Interviewer: The surface our nanobody covers spans helices, strands and loops of an HTH arsR-type domain-containing protein from unclassified Chloroflexota.

The target sequence is: MNGYRWLAKRMKALGHPVRLEIVEVLATEGESCVCHLEARLGLRQANISQHLSRLREAGLVTDRREGLNVYYSLADEHVPSLLAEGRRGMPRGMAPARRRTKGACPCPRCAHEARKARVTPLRIASQDGMH

The starting binder is: QVQLQESGGGLVQPGGSLTLSCAASGYDFDYYHTGWFRQAPGKENEGVAAISGNGGRITYADSVKGRFTISRDNAKDTVYLRMNSLKPEDTAIYYCASLFAGFSPGMKPKYWGQGTQVTVSS

A model of the two together, with the target as the first chain:
Amino acid sequence: MNGYRWLAKRMKALGHPVRLEIVEVLATEGESCVCHLEARLGLRQANISQHLSRLREAGLVTDRREGLNVYYSLADEHVPSLLAEGRRGMPRGMAPARRRTKGACPCPRCAHEARKARVTPLRIASQDGMH
Amino acid sequence: QVQLQESGGGLVQPGGSLTLSCAASGYDFDYYHTGWFRQAPGKENEGVAAISGNGGRITYADSVKGRFTISRDNAKDTVYLRMNSLKPEDTAIYYCASLFAGFSPGMKPKYWGQGTQVTVSS
């Protein structure tokens, strides 16, 4: 079934600790450049970029260019719920490791946010969401 | 059952203050951003403020910056909008919405509350 092939590709892409952490950062913090993800995860940019490529190939993240910077975001609105359901099954003695921030990302967005006492601008879509 | 319930609206004189609350249930609150939107009669719905799932990123519309403060308490699954120095043009129905932070550029509302009326009357 093409539906199971599609689903398996997405589940396989999520089946890696680093990719799960990337998805969690994108869900809870919003779109992010690679250097922001490097700072959050404490991994090299090449490693992060490899994982982002696999997530994009599976249709789980998308990117956009703004000037010289590339920003990644979740492409599937159901992914946060999927991750949350998976975490509910976690044994009580197994705490997920929280990665520490590794200094400031130098991109224009993160540098601006650091000056504003860690308040990060969010971009609200122009689409009107009246019920 | 997903539910967003606003409260705290009312009638207030110009220059007054109100605090709106948005209580969320039935979904993974921490994984979504939350925004406040408002609609005045005969006007388009506009974004007022938004806060990221972890609370680390906040934005305001220019018209409310310096007067309104958004915050969240993830232990209570609640978002707040503290509104100071209220003006007649702030009169609107205020809605909270759960926001999905994908689909560049920006955020897409996913779940909406029923709204709470704020009236600033001189």
């Amino acid at each position: 079934m093409n539906g199971y092939r599609w689903l398996a590709k997405r589940m396989k892409a999520l089946g890696h600790p680093v990719r799960l952490e990337i998805v969690e950062v994108l869900a809870t913090e919003g779109e992010s450049c690679v250097c922001h993800l490097e700072a959050r995860l404490g991994l090299r940019q090449a490693n992060i970029s490899q994982h982002l490529s696999r997530l994009r190939e599976a249709g789980l993240v998308t990117d956009r260019r703004e000037g010289l910077n590339v920003y990644y975001s979740l492409a599937d609105e159901h992914v946060p719920s999927l991750l949350a359901e998976g975490r509910r099954g976690m044994p009580r003695g197994m705490a997920p490791a929280r990665r520490r921030t590794k200094g400031a990302c130098p991109c224009p967005r993160c540098a601006h946010e650091a000056r504003k006492a860690r308040v990060t601008p969010l971009r609200i879509a122009s689409q009107d969401g009246m019920h | 059952q997903v539910q967003l319930q606003e409260s705290g609206g009312g009638l207030v004189q110009p220059g007054g203050s109100l605090t709106l609350s948005c209580a969320a249930s039935g979904y993974d609150f921490d994984y979504y951003h939350t925004g406040w939107f408002r609609q005045a009669p005969g006007k388009e719905n506009e974004g007022v403020a938004a806060i990221s799932g972890n609370g680390g990123r906040i934005t305001y519309a220019d018209s409310v910056k310096g007067r309104f403060t958004i915050s969240r308490d993830n232990a209570k699954d609640t978002v707040y909008l503290r509104m100071n120095s209220l003006k007649p043009e702030d009169t609107a129905i205020y809605y909270c919405a759960s926001l999905f932070a994908g689909f560049s550029p920006g955020m897409k509302p996913k779940y909406w509350g029923q709204g709470t009326q704020v009236t600033v009357s001189s």

How do they meet?

Designer: The binder's CDR1 loop lies against the helices, CDR2 reaches the backbone around target Thr28 and Glu29, and CDR3 covers the stretch near target Leu74. These structures and binding effects are model predictions, so experiments might show something different. Each mutant is compared with the template, meaning the best design so far.

Interviewer: What does Asn54→Asp do in CDR2?

Designer: Predicted affinity decreases. Asn54 makes a backbone hydrogen bond with target Thr28 and rests against target Glu29. A negative charge beside that glutamate may be unfavorable, but the mutant has no reliable pose to confirm this.

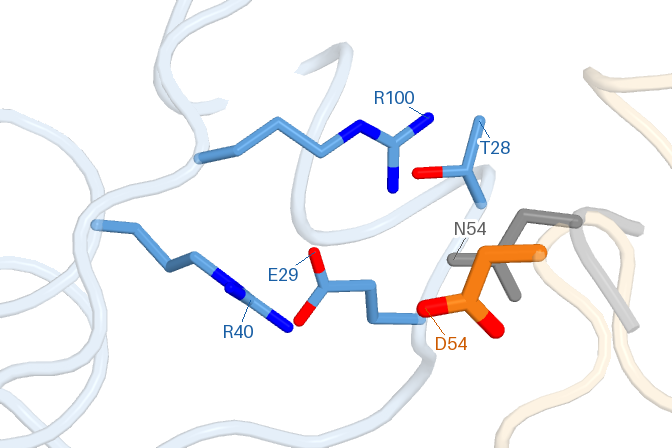
Asn54→Asp is shown with the old side chain gray, the new one orange, and target residues, including Thr28 and Glu29, blue. Here and below, any dashes link polar atoms that lie close in one sampled model; some don't hold up in repeat predictions, and the text doesn't count them.

Interviewer: And Tyr31→Ile, in CDR1?

Designer: It decreases predicted affinity. The tyrosine lies against target Thr28, Pro80, Leu83 and Ala84 and hydrogen-bonds to target Arg87. Isoleucine, which branches close to the backbone, may fit this largely nonpolar patch poorly, though its placement is uncertain.

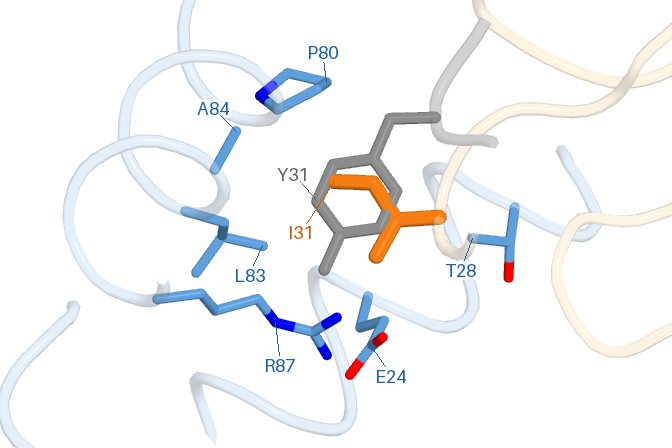
Tyr31→Ile appears with target Pro80, Leu83, Ala84 and Arg87.

Interviewer: What about His33→Trp/Gly53→Glu/Ser104→Glu, across all three loops?

Designer: Predicted affinity decreases here too. In the template, His33 touches target Glu29, Gly53 bonds to the backbone of target Thr28, and Ser104 hydrogen-bonds to target Glu31. Added bulk and negative charge plausibly suit this acidic stretch badly, but no dependable pose emerges.

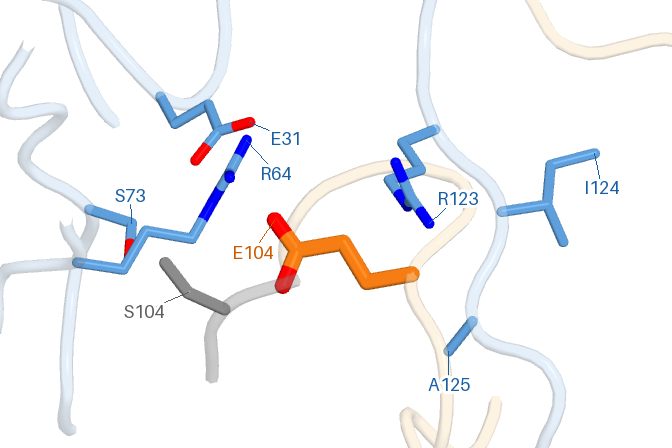
Ser104→Glu is laid onto the template's pose near target Glu31, Arg64 and Arg123.

Interviewer: How does Tyr31→Ser/Ser52→Asp/Arg57→Thr fare?

Designer: Its predicted affinity decreases, and its position is unresolved. Serine gives up the ring that covers the helical patch, while aspartate brings charge to a spot grazing target Glu29. Threonine is probably too short to reproduce Arg57's salt bridge with target Glu113 or its bonds to the backbone of target Glu29 and Glu31. Any of these could contribute.

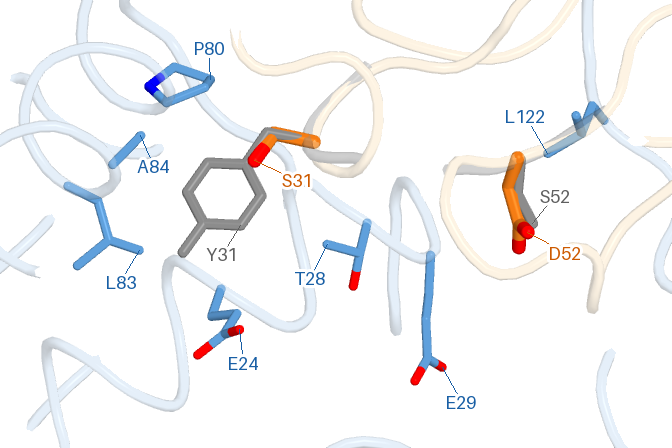
Tyr31→Ser/Ser52→Asp is overlaid on the template's pose beside target Thr28, Glu29 and Leu83.

Interviewer: And Tyr31→Phe/His33→Phe/Thr59→Glu?

Designer: Again predicted affinity decreases. Phe31 lacks the hydroxyl for bonding to target Arg87, and Phe33 offers target Glu29 a nonpolar ring. Glu59 puts a charge where threonine meets target Pro121 and Leu122 and bonds to the latter's backbone. The new contacts are uncertain, and the effects cannot be separated.

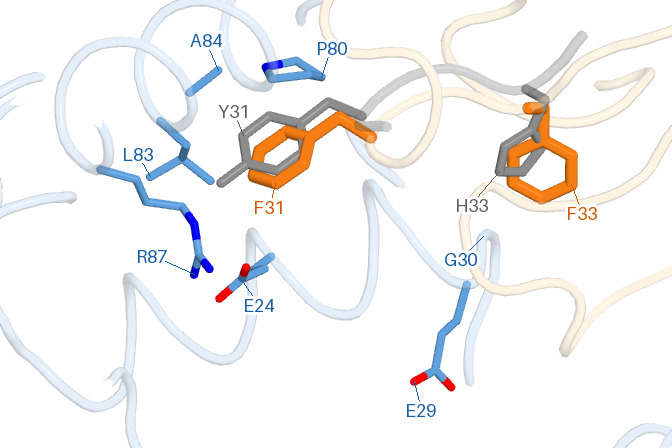
Tyr31→Phe/His33→Phe is drawn with target Glu29, Pro80 and Arg87.

Interviewer: What happens with Phe103→Leu in CDR3?

Designer: Predicted affinity is about unchanged, so the template stays. Phenylalanine rests on target Ala75, whereas leucine only brushes target Leu74. Binder Tyr32 also loses its bond to target Glu77, and binder Ser104 its contact with target Arg64, suggesting that these interactions contribute little here.

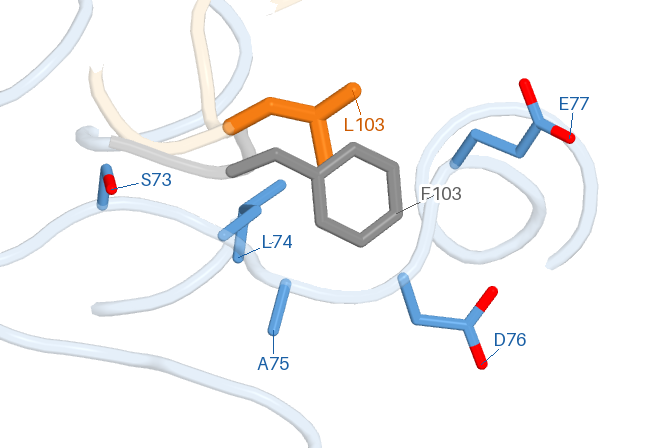
Phe103→Leu is shown beside target Leu74 and Ala75.

Interviewer: And Ala50→Ser in CDR2?

Designer: That decreases predicted affinity. Alanine just grazes target Leu122, and the mutant cannot be placed reliably. A hydroxyl might be unwelcome near leucine, but so faint a contact explains little.

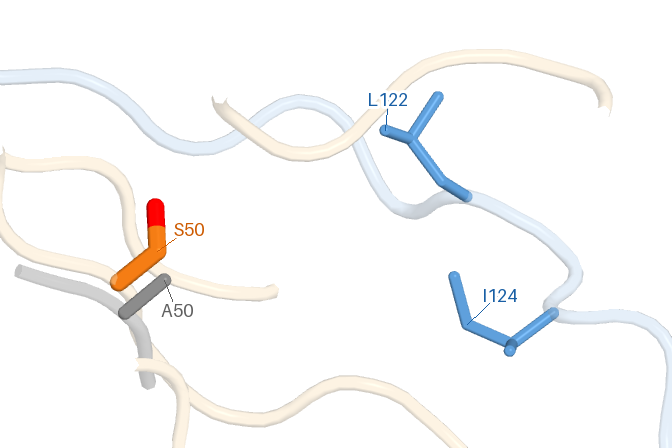
Ala50→Ser appears with target Leu122 and Ile124.

Interviewer: What comes of Gly53→Asp/Thr59→Gly/Lys110→Arg?

Designer: A decrease in predicted affinity, with no trustworthy pose. Aspartate may disturb Gly53's backbone bond with target Thr28, while Gly59 removes the side chain lying on target Pro121 and Leu122. Lys110, in CDR3, hardly reaches target Glu77 in this template. No single replacement can be blamed.

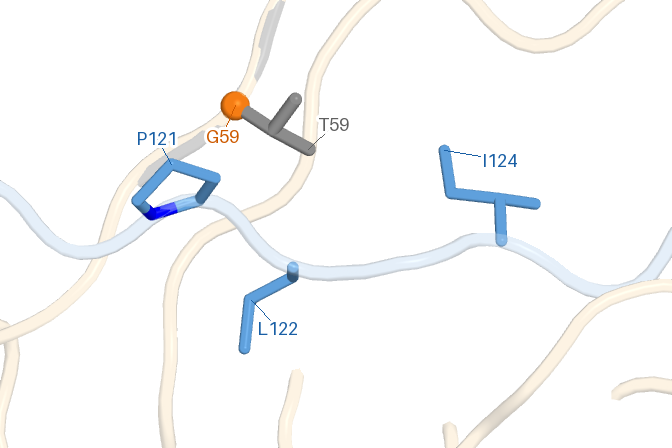
Thr59→Gly is laid onto the template's pose near target Pro121, Leu122 and Ile124.

Interviewer: How about Asn54→Asp/Ser104→Arg/Pro105→Asn?

Designer: Predicted affinity increases, and this mutant becomes the template. The binder shifts, with Asp54 keeping the backbone bond to target Thr28 despite the like charge of target Glu29. Ser104's bond to target Glu31 and Pro105's contact with target Arg123 give way to glancing touches, and binder Tyr32 loses its bond to target Glu77.

These contacts don't explain the gain. Since Asn54→Asp alone is unfavorable, the CDR3 replacements or the combination presumably account for it.

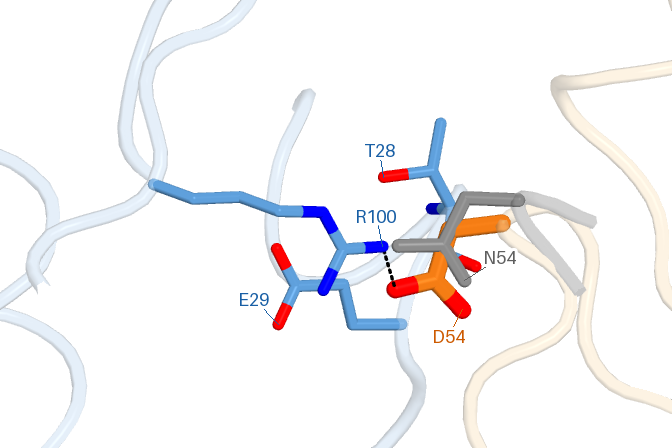
Asn54→Asp is drawn with target Thr28, Glu29 and Arg100.

Interviewer: What does Gly106→Thr do in CDR3?

Designer: It increases predicted affinity and is carried forward. Glycine only skims target Arg123 and Ala125, while threonine settles against Ala125. Binder Phe103 now meets target Arg64, and binder Arg104 gains a backbone hydrogen bond with target Glu31. The closer fit seems to outweigh Arg104's approach to positively charged target Arg123 and a lost bond between binder Gly102 and target Ser73.

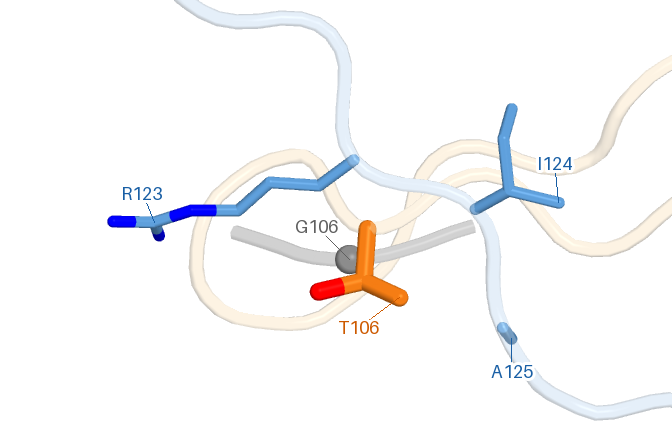
Gly106→Thr appears beside target Arg123, Ile124 and Ala125.

Interviewer: And Gly53→Ile/Arg57→Ile/Ile58→Phe, all in CDR2?

Designer: Predicted affinity decreases sharply, and the pose is unresolved. Isoleucine cannot supply Arg57's salt bridge to target Glu113 or donate side-chain hydrogen bonds. Bulk at binder position 53 may also obstruct the backbone approach to target Thr28. Ile58 has only a marginal contact with target Val119 to lose.

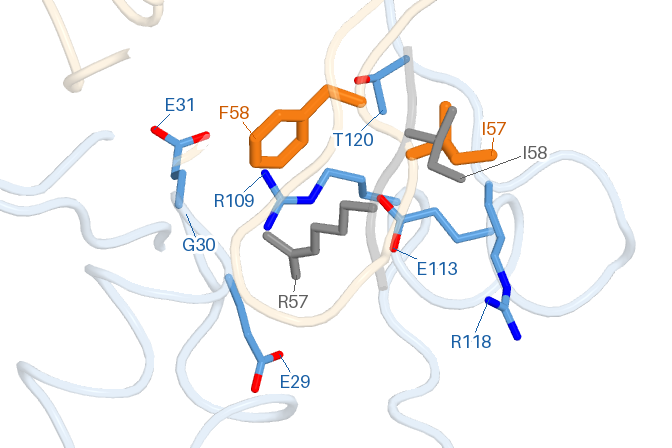
Arg57→Ile/Ile58→Phe is overlaid on the template's pose near target Glu29, Glu31 and Glu113.

Interviewer: What about Tyr31→Leu?

Designer: Predicted affinity increases, so leucine joins the template. Tyrosine's hydrogen bonds, by now to target Glu24 and Arg87, disappear, and leucine nestles against target Leu83, Ala84 and Arg87. Binder Asp30 gains a salt bridge with that arginine, although it also nears acidic target Glu24.

Leucine branches farther from the backbone than isoleucine and may fit this patch better. The isoleucine mutant comes from an earlier template, though, so context could matter too.

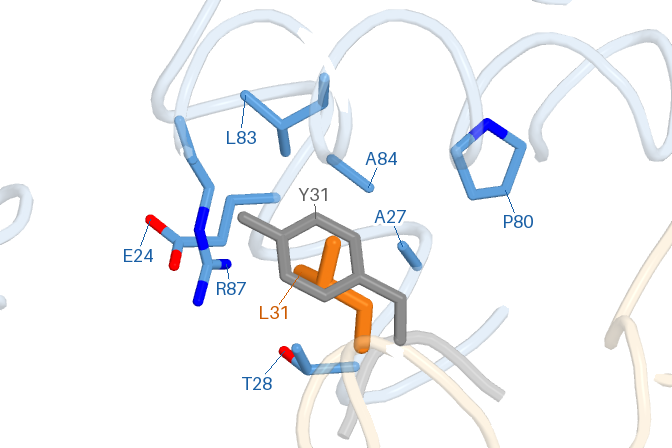
Tyr31→Leu is shown with target Leu83, Ala84 and Arg87.

Interviewer: And Lys110→Arg by itself?

Designer: Predicted affinity holds roughly steady, and lysine stays. It now hydrogen-bonds to target Ser81, whereas arginine finds no lasting partner. Binder Thr106 gains contact with target Ile124 while binder Arg57 stops leaning on target Glu29, so the changes may balance.

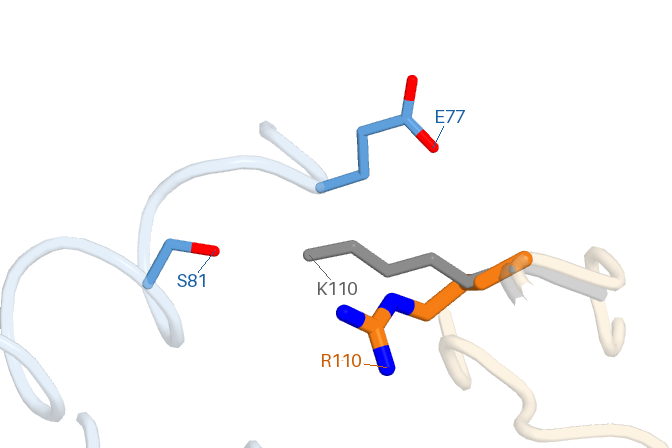
Lys110→Arg is drawn near target Glu77 and Ser81.

Interviewer: How does Asp28→Pro/Asp30→Gly/Ser52→Thr turn out?

Designer: There is a large decrease in predicted affinity. Pro28 still touches target Ala84, and Thr52 still touches target Glu29, but the salt bridges from Asp28 to target Arg88 and from Asp30 to target Arg87 vanish. Binder Phe100 also slips off target Pro80. Lost charge pairing is a likely cause, although proline and glycine could also reshape CDR1.

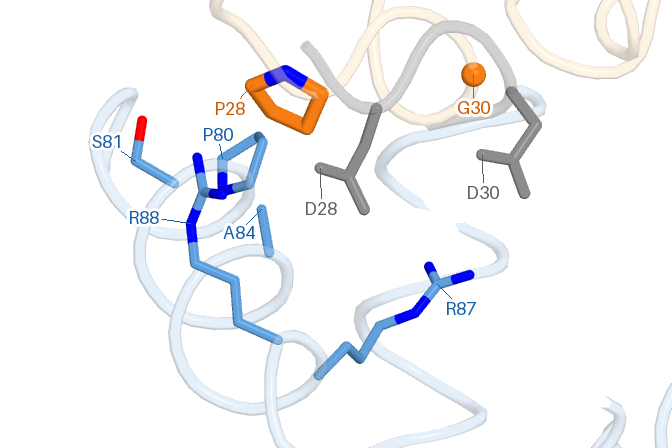
Asp28→Pro/Asp30→Gly appears with target Ala84, Arg87 and Arg88.

Interviewer: What does Tyr27→Glu do in CDR1?

Designer: Predicted affinity decreases greatly. Tyr27 has no persistent target contact and the mutant has no clear pose, so contacts offer no explanation. The ring may support the loop's own shape.

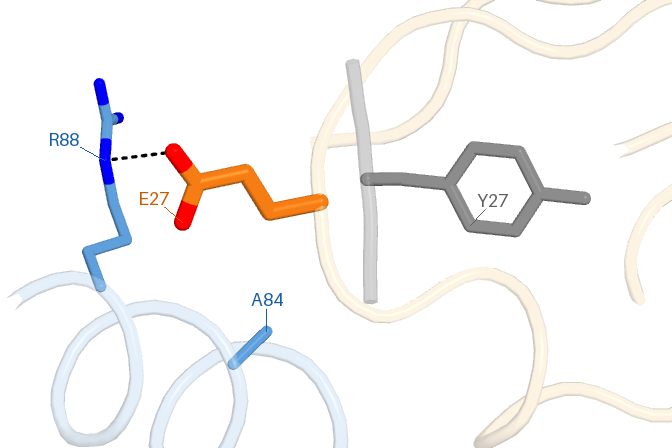
Tyr27→Glu is shown with target Ala84 and Arg88.

Interviewer: And Gly53→Ala/Ile58→Thr/Lys110→Arg?

Designer: That mutant's predicted affinity decreases steeply. Ala53 touches target Thr28 but loses glycine's backbone bond, and binder His33 and Asp54 both come away from target Glu29. Thr58 has no stable contact, and Arg110 trades target Ser81 for the backbone of target Glu77. Because Lys110→Arg alone is neutral, I suspect the alanine, without excluding Thr58.

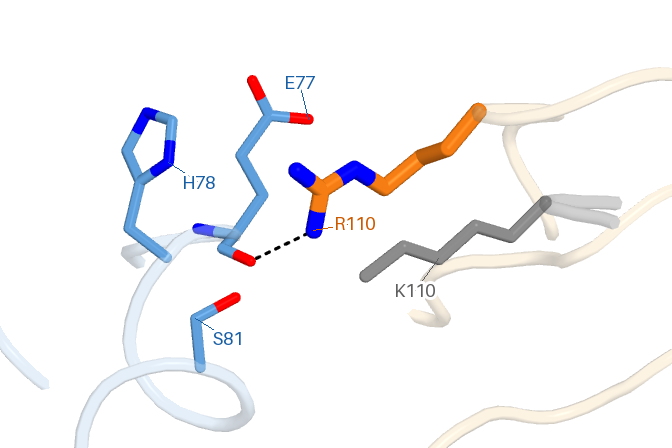
Lys110→Arg appears beside target Glu77, His78 and Ser81.

Interviewer: What about His33→Ala in CDR1?

Designer: It brings a large decrease in predicted affinity. Histidine lies against target Glu29, and alanine's methyl group probably cannot fill the space left by that polar ring. The mutant's own placement is uncertain.

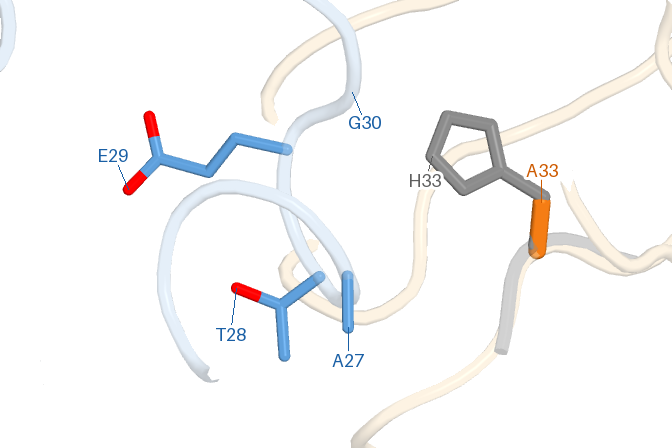
His33→Ala is laid onto the template's pose near target Thr28, Glu29 and Gly30.

Interviewer: Which design is best overall?

Designer: The one carrying Tyr31→Leu/Asn54→Asp/Ser104→Arg/Pro105→Asn/Gly106→Thr. Its predicted affinity is far above the starting binder's, and its interface is modelled with moderate confidence.

Its sequence is: QVQLQESGGGLVQPGGSLTLSCAASGYDFDLYHTGWFRQAPGKENEGVAAISGDGGRITYADSVKGRFTISRDNAKDTVYLRMNSLKPEDTAIYYCASLFAGFRNTMKPKYWGQGTQVTVSS

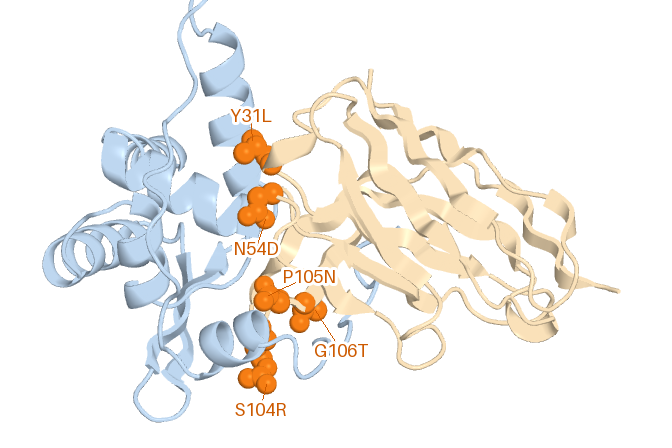
The whole final complex shows the target in pale blue and the binder in pale orange, with side chains that differ from the start as orange spheres.

Interviewer: So what does this target want from a binder?

Designer: In CDR1, the predictions favor acidic side chains at 28 and 30 facing target Arg88 and Arg87, leucine at 31 on the helical patch, and histidine at 33 against target Glu29. In CDR2, they favor glycine at 53 for backbone pairing with target Thr28, and arginine at 57 reaching target Glu113. The evidence for 28, 30, 53 and 57 comes only from combined replacements.

In CDR3, they favor threonine at 106 against target Ala125, with Arg104 and Asn105 bonding to target Glu31, though that pair arrives together with Asp54. Binder Phe100 covers target Leu74 and Pro80 but is never varied, while binder positions 103 and 110 tolerate similar side chains.

The predictions argue against enlarging the binder's Gly53, stripping its salt bridges or trimming His33. They also caution against making its Tyr27 or Ala50 more polar, however little those residues touch the target.